# Side-chain substitutions in a minibinder against a DsbA family protein

The target was a DsbA family protein from Hyphomicrobiales. Its binding site was a largely helical surface, with hydrophobic side chains bordered by polar and charged ones. All structures and binding effects described here were computed, and none was measured.

Target sequence: MMARVPGPRNIATALLFSLAAVSVVSAQDLLSPAGRSDRPQGAEDAPVTLIEYSSPTCGHCVVYHNDVAPRVHTEYVKTGKVRLIYRPFVRNAIDAAIFMLAESRTGDEYNVVLDAYYRRYNDIAGASNVRALLEEIAETVGINGVEFERVLSDRNGLEPIQQLTGQAVNEFGVRGTPTFFINSKMHVGGLTFETVSAAIDTELMQ

Starting binder, 82 residues: MFNILFVDLNGDGEFDKEEKLMKKFLERAKKEGNKEALKEFKEAYKNNFNAAFQLLRDEKKKEKLKKKMEKTLKEIEKLLNE

This is the structural model for those sequences.
């Protein structure tokens, strides 16, 4: 929470650290994203909602995305138990570029673009010419060079993603990636399948 | 985590909103003597501009951005050494 608190000026800083222990986040607030609408996967009436704040330049996010998320999809999303919501969390300009490219797509193509960049994490991290590599990857998923430059030059494409990230930080207490909300319960850091499945199962039992 | 991003993918150098937010943050951190917040911001700011720097093609725009980054980092260092 980064909102100004009227009253005690010195305590506002101390209260921010004290409140960092726990802020109550309602399930309804979590489902009202700032900046743009969610793109849920799975049954609309699934009993559990899993929100993931993630970044393709975050190593722990990449491990979860590549090694854990496919099994969560198979065992929980496709079976109607979990409604999955992926939320961009912009940590740097490379994240911003990747998210702008993905957000320019509709339907299933959104996830196709994200997956392509997650798979190339090591290449991006080691690239001498990052922009050229981002364009090369974009072309493999149907975004040609003209569209690539148009998307990245449109500052209006960035604003919604920054608003979404700002809400996560200021309203929901997200301070790093990956961060998950399973219903309203926050889980910080890269989750193993064992950990995420146990948390989902707990929520399924109520 | 510091969530103000200096993103300039088209190279126009327009950061007025971001710079206003940054100035408010730095003024607050100075007033409170919060050197840990200044150190955290310094690293986030460097990482943001290094990533943006890698995404620019135009060497003149890169140099302009580098000068802006260096000026800001010097201001932060002065605050840290007070």
């Amino acid at each position: 929470m980064m909102a100004r608190v009227p009253g005690p000026r010195n305590i506002a800083t101390a209260l921010l650290f004290s409140l960092a222990a726990v802020s109550v986040v309602s399930a309804q607030d979590l489902l009202s994203p700032a900046g743009r609408s969610d793109r849920p996967q799975g049954a609309e009436d699934a009993p559990v909602t899993l929100i993931e704040y993630s970044s393709p330049t975050c190593g722990h996010c990449v491990v979860y995305h590549n090694d854990v998320a496919p099994r969560v999809h198979t065992e929980y999303v496709k079976t109607g138990k979990v409604r999955l919501i992926y939320r961009p969390f912009v940590r740097n300009a490379i994240d911003a570029a990747i998210f702008m490219l993905a957000e320019s797509r509709t339907g299933d193509e959104y996830n196709v673009v994200l997956d392509a960049y997650y798979r190339r994490y090591n290449d991006i991290a080691g690239a001498s010419n990052v922009r050229a590599l981002l364009e090369e990857i974009a072309e493999t998923v149907g975004i040609n060079g003209v569209e690539f430059e148009r998307v990245l030059s449109d500052r209006n494409g960035l604003e919604p993603i920054q608003q979404l990230t700002g809400q996560a930080v200021n309203e929901f207490g997200v301070r790093g990636t990956p961060t998950f909300f399973i219903n309203s319960k926050m889980h910080v850091g890269g989750l193993t399948f064992e950990t995420v499945s146990a948390a989902i199962d707990t929520e399924l039992m109520q | 985590m510091f969530n103000i991003l200096f993103v300039d993918l088209n190279g126009d150098g327009e950061f007025d909103k971001e710079e206003k937010l940054m100035k408010k943050f730095l003024e607050r951190a100075k007033k409170e003597g919060n050197k840990e917040a200044l150190k955290e911001f310094k690293e986030a700011y460097k990482n943001n501009f290094n990533a943006a720097f890698q995404l620019l093609r135009d060497e003149k725009k890169k140099e302009k951005l580098k000068k802006k980054m260096e000026k800001t980092l010097k201001e932060i260092e002065k605050l840290l050494n007070e």

The binder initially met the site mainly through its N-terminal loop and second helix. Loop residues L5, V7 and L9 lay along a surface running from target V90 to L152, while helix residues A51, Q54 and L55 covered the region around target I94 and V130. Each design was compared with its parent sequence, the best design up to that point.

## L5D/N48V

L5D/N48V was predicted to bind more weakly than the starting binder. Binder L5 had rested against target V90 and N92, while N48, in helix 2, grazed target A93. The design could not be placed reliably, leaving its contacts unknown. Replacing a packed leucine with a carboxylate may have been costly, but the two effects were not separated.

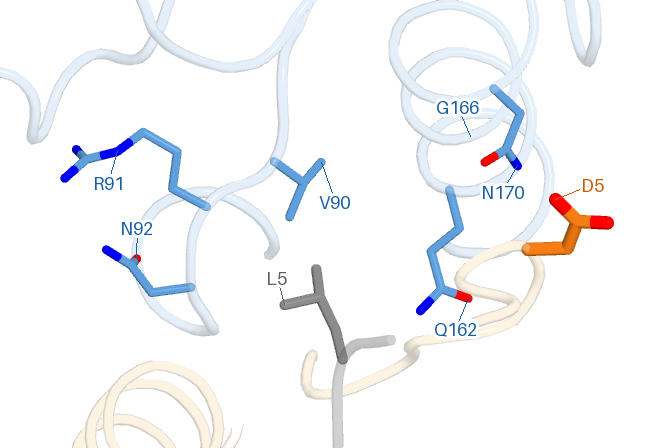
L5D laid onto the parent's pose near target V90, R91 and N92, with the old side chain gray, the new one orange and target residues blue. Each close-up shows one of several predicted models, with close polar atoms joined by dashes; a bond that most other predictions lack is treated as absent in the text.

## N48L/A51G

N48L/A51G was predicted to diminish binding. The methyl group of binder A51 had nestled among target N92, A93 and I94. Glycine removes that group and tends to loosen helices, either of which could have mattered, as could the leucine at 48. No dependable model of the complex emerged, and the parent sequence was retained.

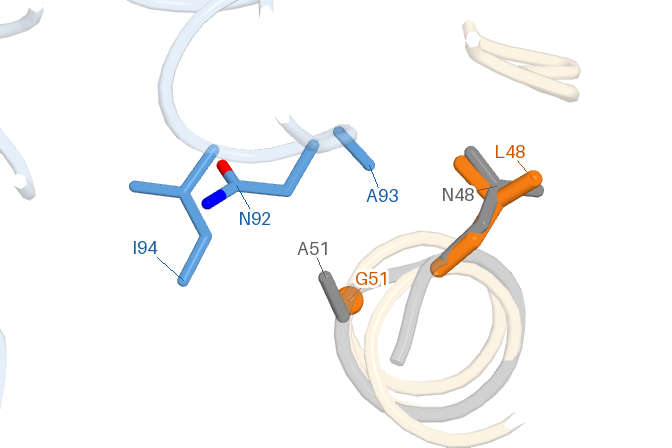
A51G and N48L with target N92, A93 and I94.

## N47D/A51S

N47D/A51S was predicted to stabilize the complex and became the parent sequence. Binder S51 kept the contacts with target N92 and I94 and added a hydrogen bond to the backbone of target A93. Serine can reach a backbone partner while adding little bulk, which makes it the likelier contributor, although it was not tested alone. Binder position 47 had no persistent target contact before or after, and binder M1 gained one with target V169.

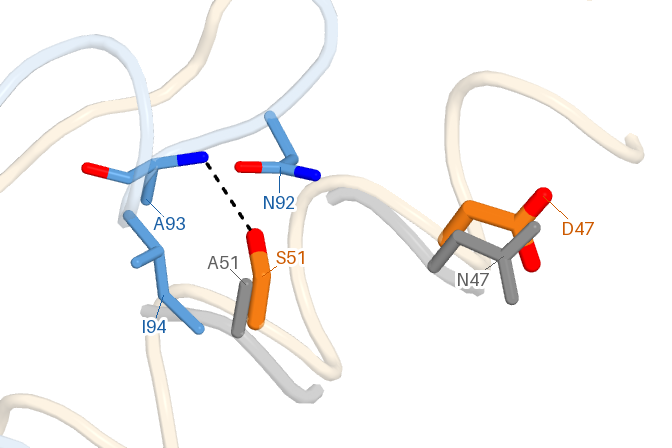
A51S and N47D with target N92, A93 and I94.

## L9K/L55V

L9K/L55V was predicted to bind much more weakly and was discarded. Binder L9 had lain against target A97, M100 and L152, and binder L55 against target A93, I94, V130 and R131. Both had hydrogen-bonded to target R131 through their backbones. The new binding mode was uncertain, but lysine would bring charge to a hydrophobic patch, and valine has less reach than leucine and suits helices less well.

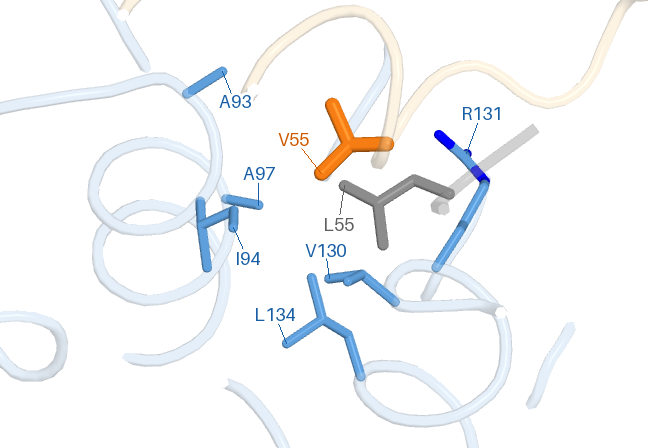
L55V with target A93, I94, V130 and R131.

## N3D

N3D was predicted to leave binding about unchanged, so the parent sequence stood. Binder N3 had brushed target T165 and G166, and aspartate made similarly faint contacts, including with target Q162 and N170. As the binder shifted, its F2 met target F89, T165 and V169, while its M1 left target V169 and R175. These exchanges may have offset each other.

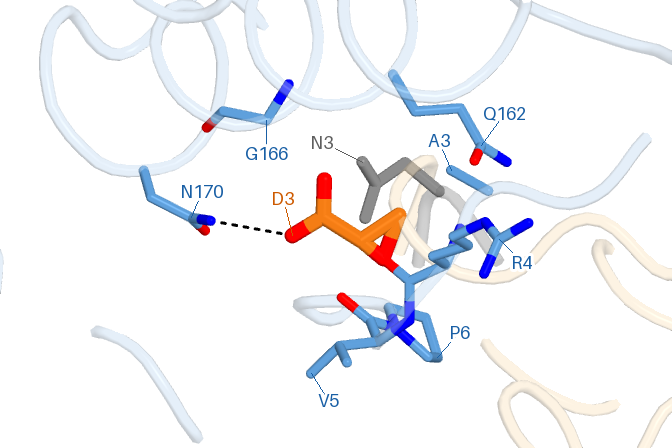
N3D with target residues including Q162, G166 and N170.

## L5Y/K17Y/S51L/Q54Y

A large loss of binding was predicted for L5Y/K17Y/S51L/Q54Y, which was not kept. The substitutions replaced the leucine beside target V90, a helix 1 lysine paired with target E159, the serine bonded to target A93 and a glutamine touching target V130. Crowding and lost polar interactions were both plausible, but without a trustworthy model no single cause could be identified.

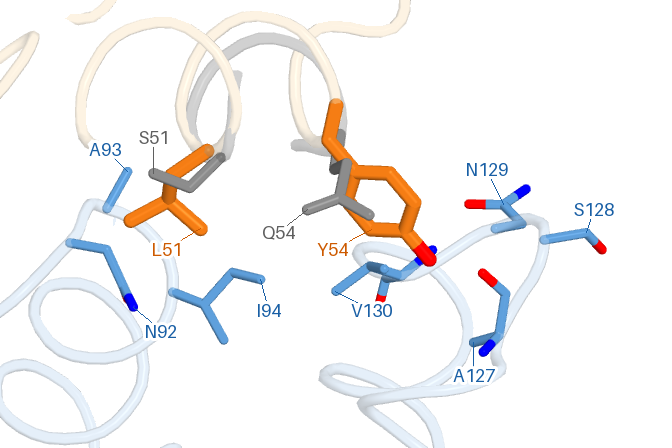
S51L and Q54Y laid onto the parent's pose near target N92, A93, I94 and V130.

## N3F/F25Y/N34D/A44Y

N3F/F25Y/N34D/A44Y was predicted to boost binding, and all four substitutions passed into the parent sequence. The binder settled somewhat differently. Its F3 made no lasting contact in place of the faint ones of N3, and its Y44, in helix 2, only skimmed target R91. Binder positions 25 and 34 remained without stable target partners. The contacts did not explain the gain.

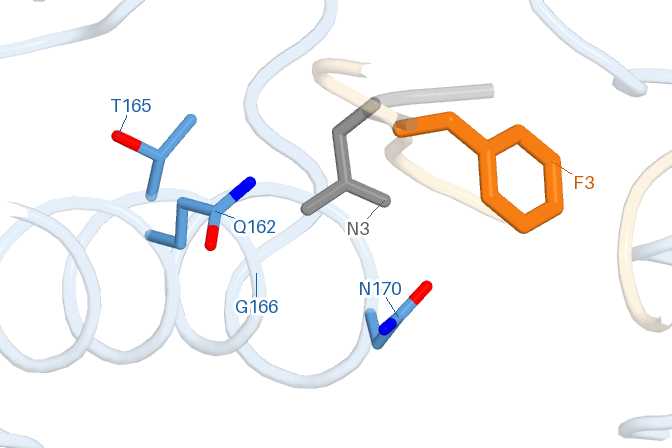
N3F with target Q162, T165, G166 and N170.

## V7I/E18F

V7I/E18F was predicted to destabilize the complex and was set aside. Binder I7 preserved valine's contacts with target A93 and L158 and added A96, while binder F18 lost glutamate's slight contact with target Q162. The binder moved, its N10 hydrogen-bonding to target S153 and its E14 meeting target R155. Added contacts thus did not guarantee a better prediction, and either substitution could have been responsible.

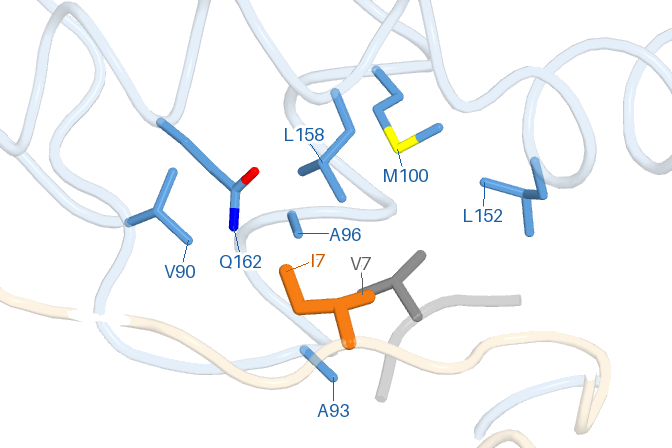
V7I with target residues including A93, A96 and L158.

## R57K

R57K was predicted to bind about as tightly as the parent sequence and was not adopted. Binder R57, in the loop after helix 2, had formed a salt bridge with target E149 while lying near the like-charged target R131. Lysine preserved the bridge and leaned against R131, suggesting that either long cationic side chain could serve.

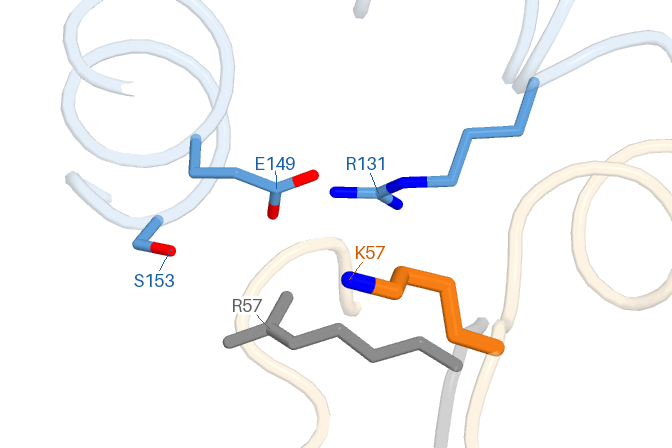
R57K with target R131, E149 and S153.

## N10G/E40D

N10G/E40D had no appreciable predicted effect, and the parent sequence was unchanged. Binder N10 had lightly touched target S153, and glycine lightly touched both L152 and S153. Neither acid at binder position 40, in helix 2, engaged the target consistently. Both side chains appeared peripheral to the interface.

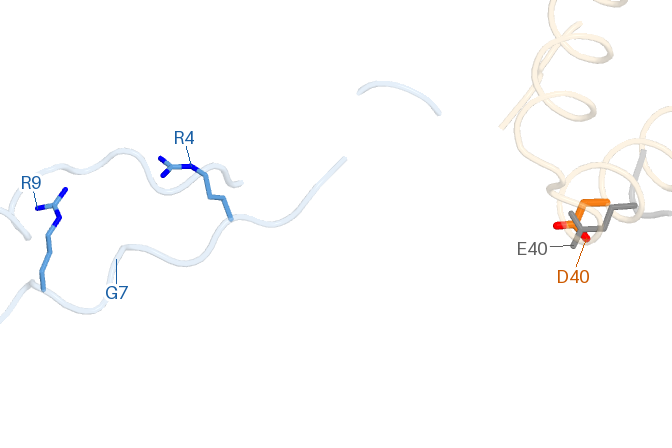
E40D with target R4, G7 and R9.

## A52I

A52I was predicted to bind much more tightly and became the parent sequence. This helix 2 position made only marginal contact with target A93 as either residue. The binder shifted, and its S51 lost contact with target I94, so direct contacts did not account for the gain. Isoleucine may instead have improved packing within the binder or adjusted how the helix sat on the target.

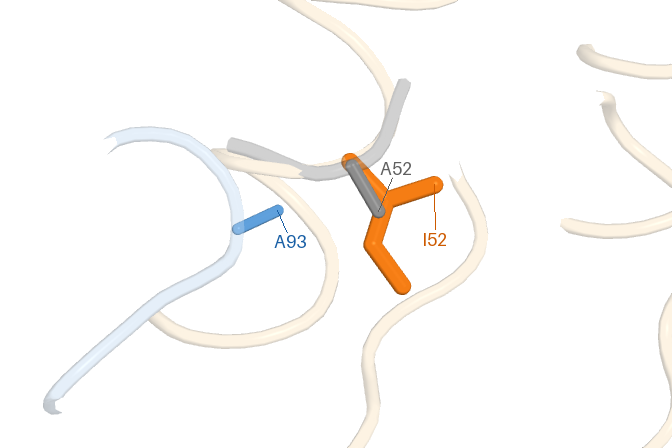
A52I with target A93.

## L9F/D34N

L9F/D34N was predicted to stabilize the complex further and was carried forward. Binder F9 retained leucine's contacts with target A97, M100 and L152 and its backbone hydrogen bond to target R131. It also reached target A96, although binder V7 lost contact with target A93. The ring probably filled this hydrophobic patch more fully. D34N restored the starting residue at a position without regular target contact, but a contribution from it could not be excluded.

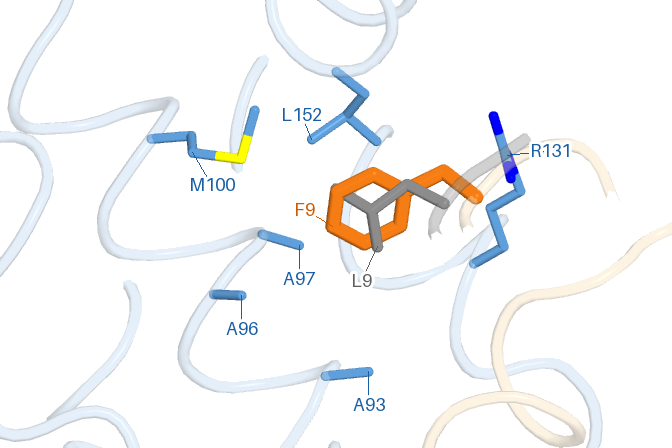
L9F with target A96, A97, M100, R131 and L152.

## L5Y

L5Y alone was predicted to diminish binding sharply and was rejected. Binder L5 had fitted against target V90 and N92, whereas tyrosine found no stable partner. In the displaced binder, M1 lost target V169 and R175, and F3 lost a contact it had by then acquired with target Q162. New interactions, including a salt bridge from binder E18 to target R155, apparently did not compensate. Tyrosine was probably too bulky or too polar to sit where leucine had.

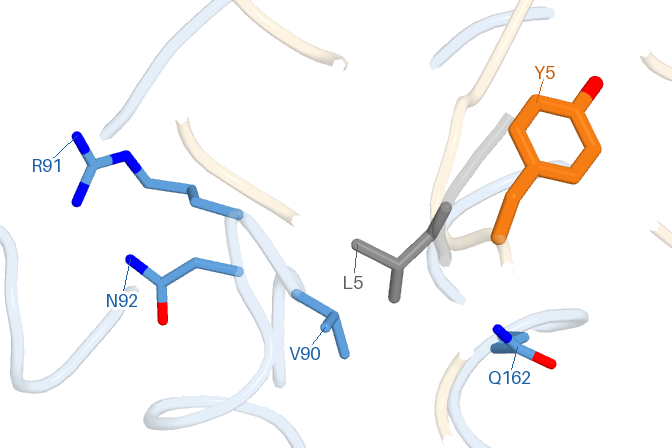
L5Y with target V90, R91, N92 and Q162.

## M1D/K17L/S51D/L55F

M1D/K17L/S51D/L55F was predicted to destabilize the complex greatly and was dropped. The binder adopted a different orientation. Its D51 exchanged the hydrogen bond to target A93 for one to N92 and a salt bridge with R91. Binder F55 kept target I94 but left V130 and R131 for a surface including Y121 and I124. Binder D1 lost target V169 and R175, while L17 made only a glancing contact with target L152. The new interactions seemingly could not replace the original arrangement.

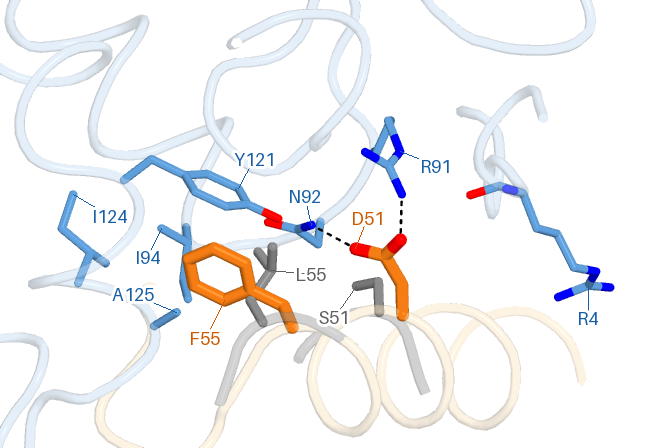
L55F and S51D, with the old binder laid onto the new pose, near target R91, N92, I94, Y121 and I124.

## M1E/F9W

M1E/F9W was predicted to bind far more weakly, leaving the parent sequence in place. Binder E1 held only faint traces of methionine's contacts with target V169 and R175. Binder W9 kept the hydrophobic partners of phenylalanine, added target A93 and hydrogen-bonded to the backbone of target L152. However, its own backbone bond to target R131 disappeared, and binder V7 lost target A96. The larger ring may have displaced the loop, though the loss of methionine could also explain the result.

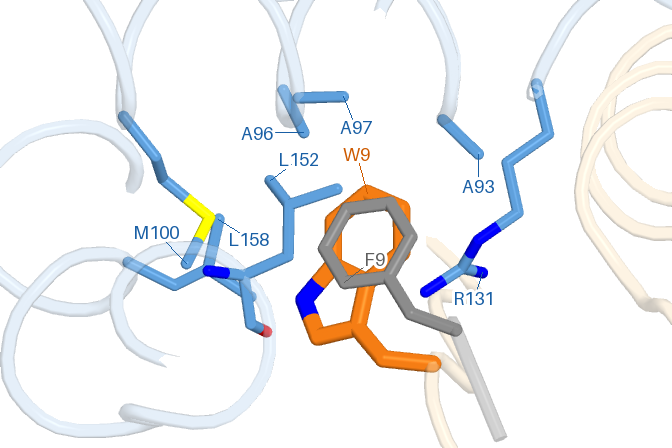
F9W with target A93, A96, A97, M100, R131 and L152.

## L5Q/S51L

L5Q/S51L was predicted to diminish binding severely and was not retained. Glutamine made the binder side chain beside target V90 polar, while leucine replaced the small hydroxyl-bearing residue bonded to target A93. The design had no reliable placement, so these remained possible causes only.

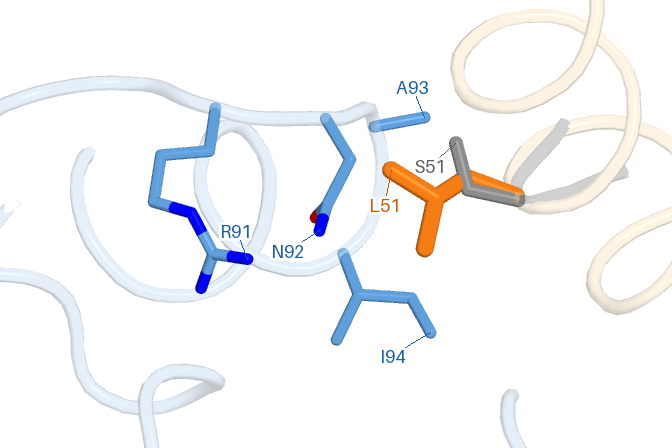
S51L laid onto the parent's pose near target R91, N92, A93 and I94.

## The final design and the preferences of the site

The best design carried N3F/L9F/F25Y/A44Y/N47D/A51S/A52I. It was predicted to bind much more tightly than the starting binder, and its interface was modelled with confidence.

Final binder: MFFILFVDFNGDGEFDKEEKLMKKYLERAKKEGNKEALKEFKEYYKDNFNSIFQLLRDEKKKEKLKKKMEKTLKEIEKLLNE

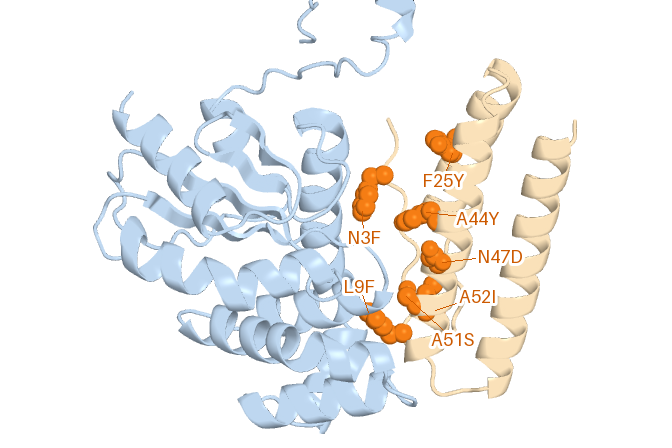
The final complex, with the target pale blue, the binder pale orange and side chains that differ from the start as orange spheres.

The predictions favored a hydrophobic N-terminal loop on the binder: M1 against target V169 and R175, F3 along target Q162 to V169, L5 against V90 and N92, V7 against A96 and L158, and F9 against A96, A97, M100 and L152. In helix 2 they favored a small hydrogen-bond donor at 51 for the target A93 backbone, isoleucine at 52, and L55 against target I94 and V130, with Q54 alongside. The backbones of binder residues 9 and 55 both bonded to target R131, and either arginine or lysine at 57 paired with target E149.

The clearest substitution to avoid was tyrosine at binder position 5. On the less direct evidence of combined substitutions, the predictions also disfavored acids at 1, polar residues at 5, lysine or tryptophan at 9, glycine, leucine or aspartate at 51, and valine or phenylalanine at 55.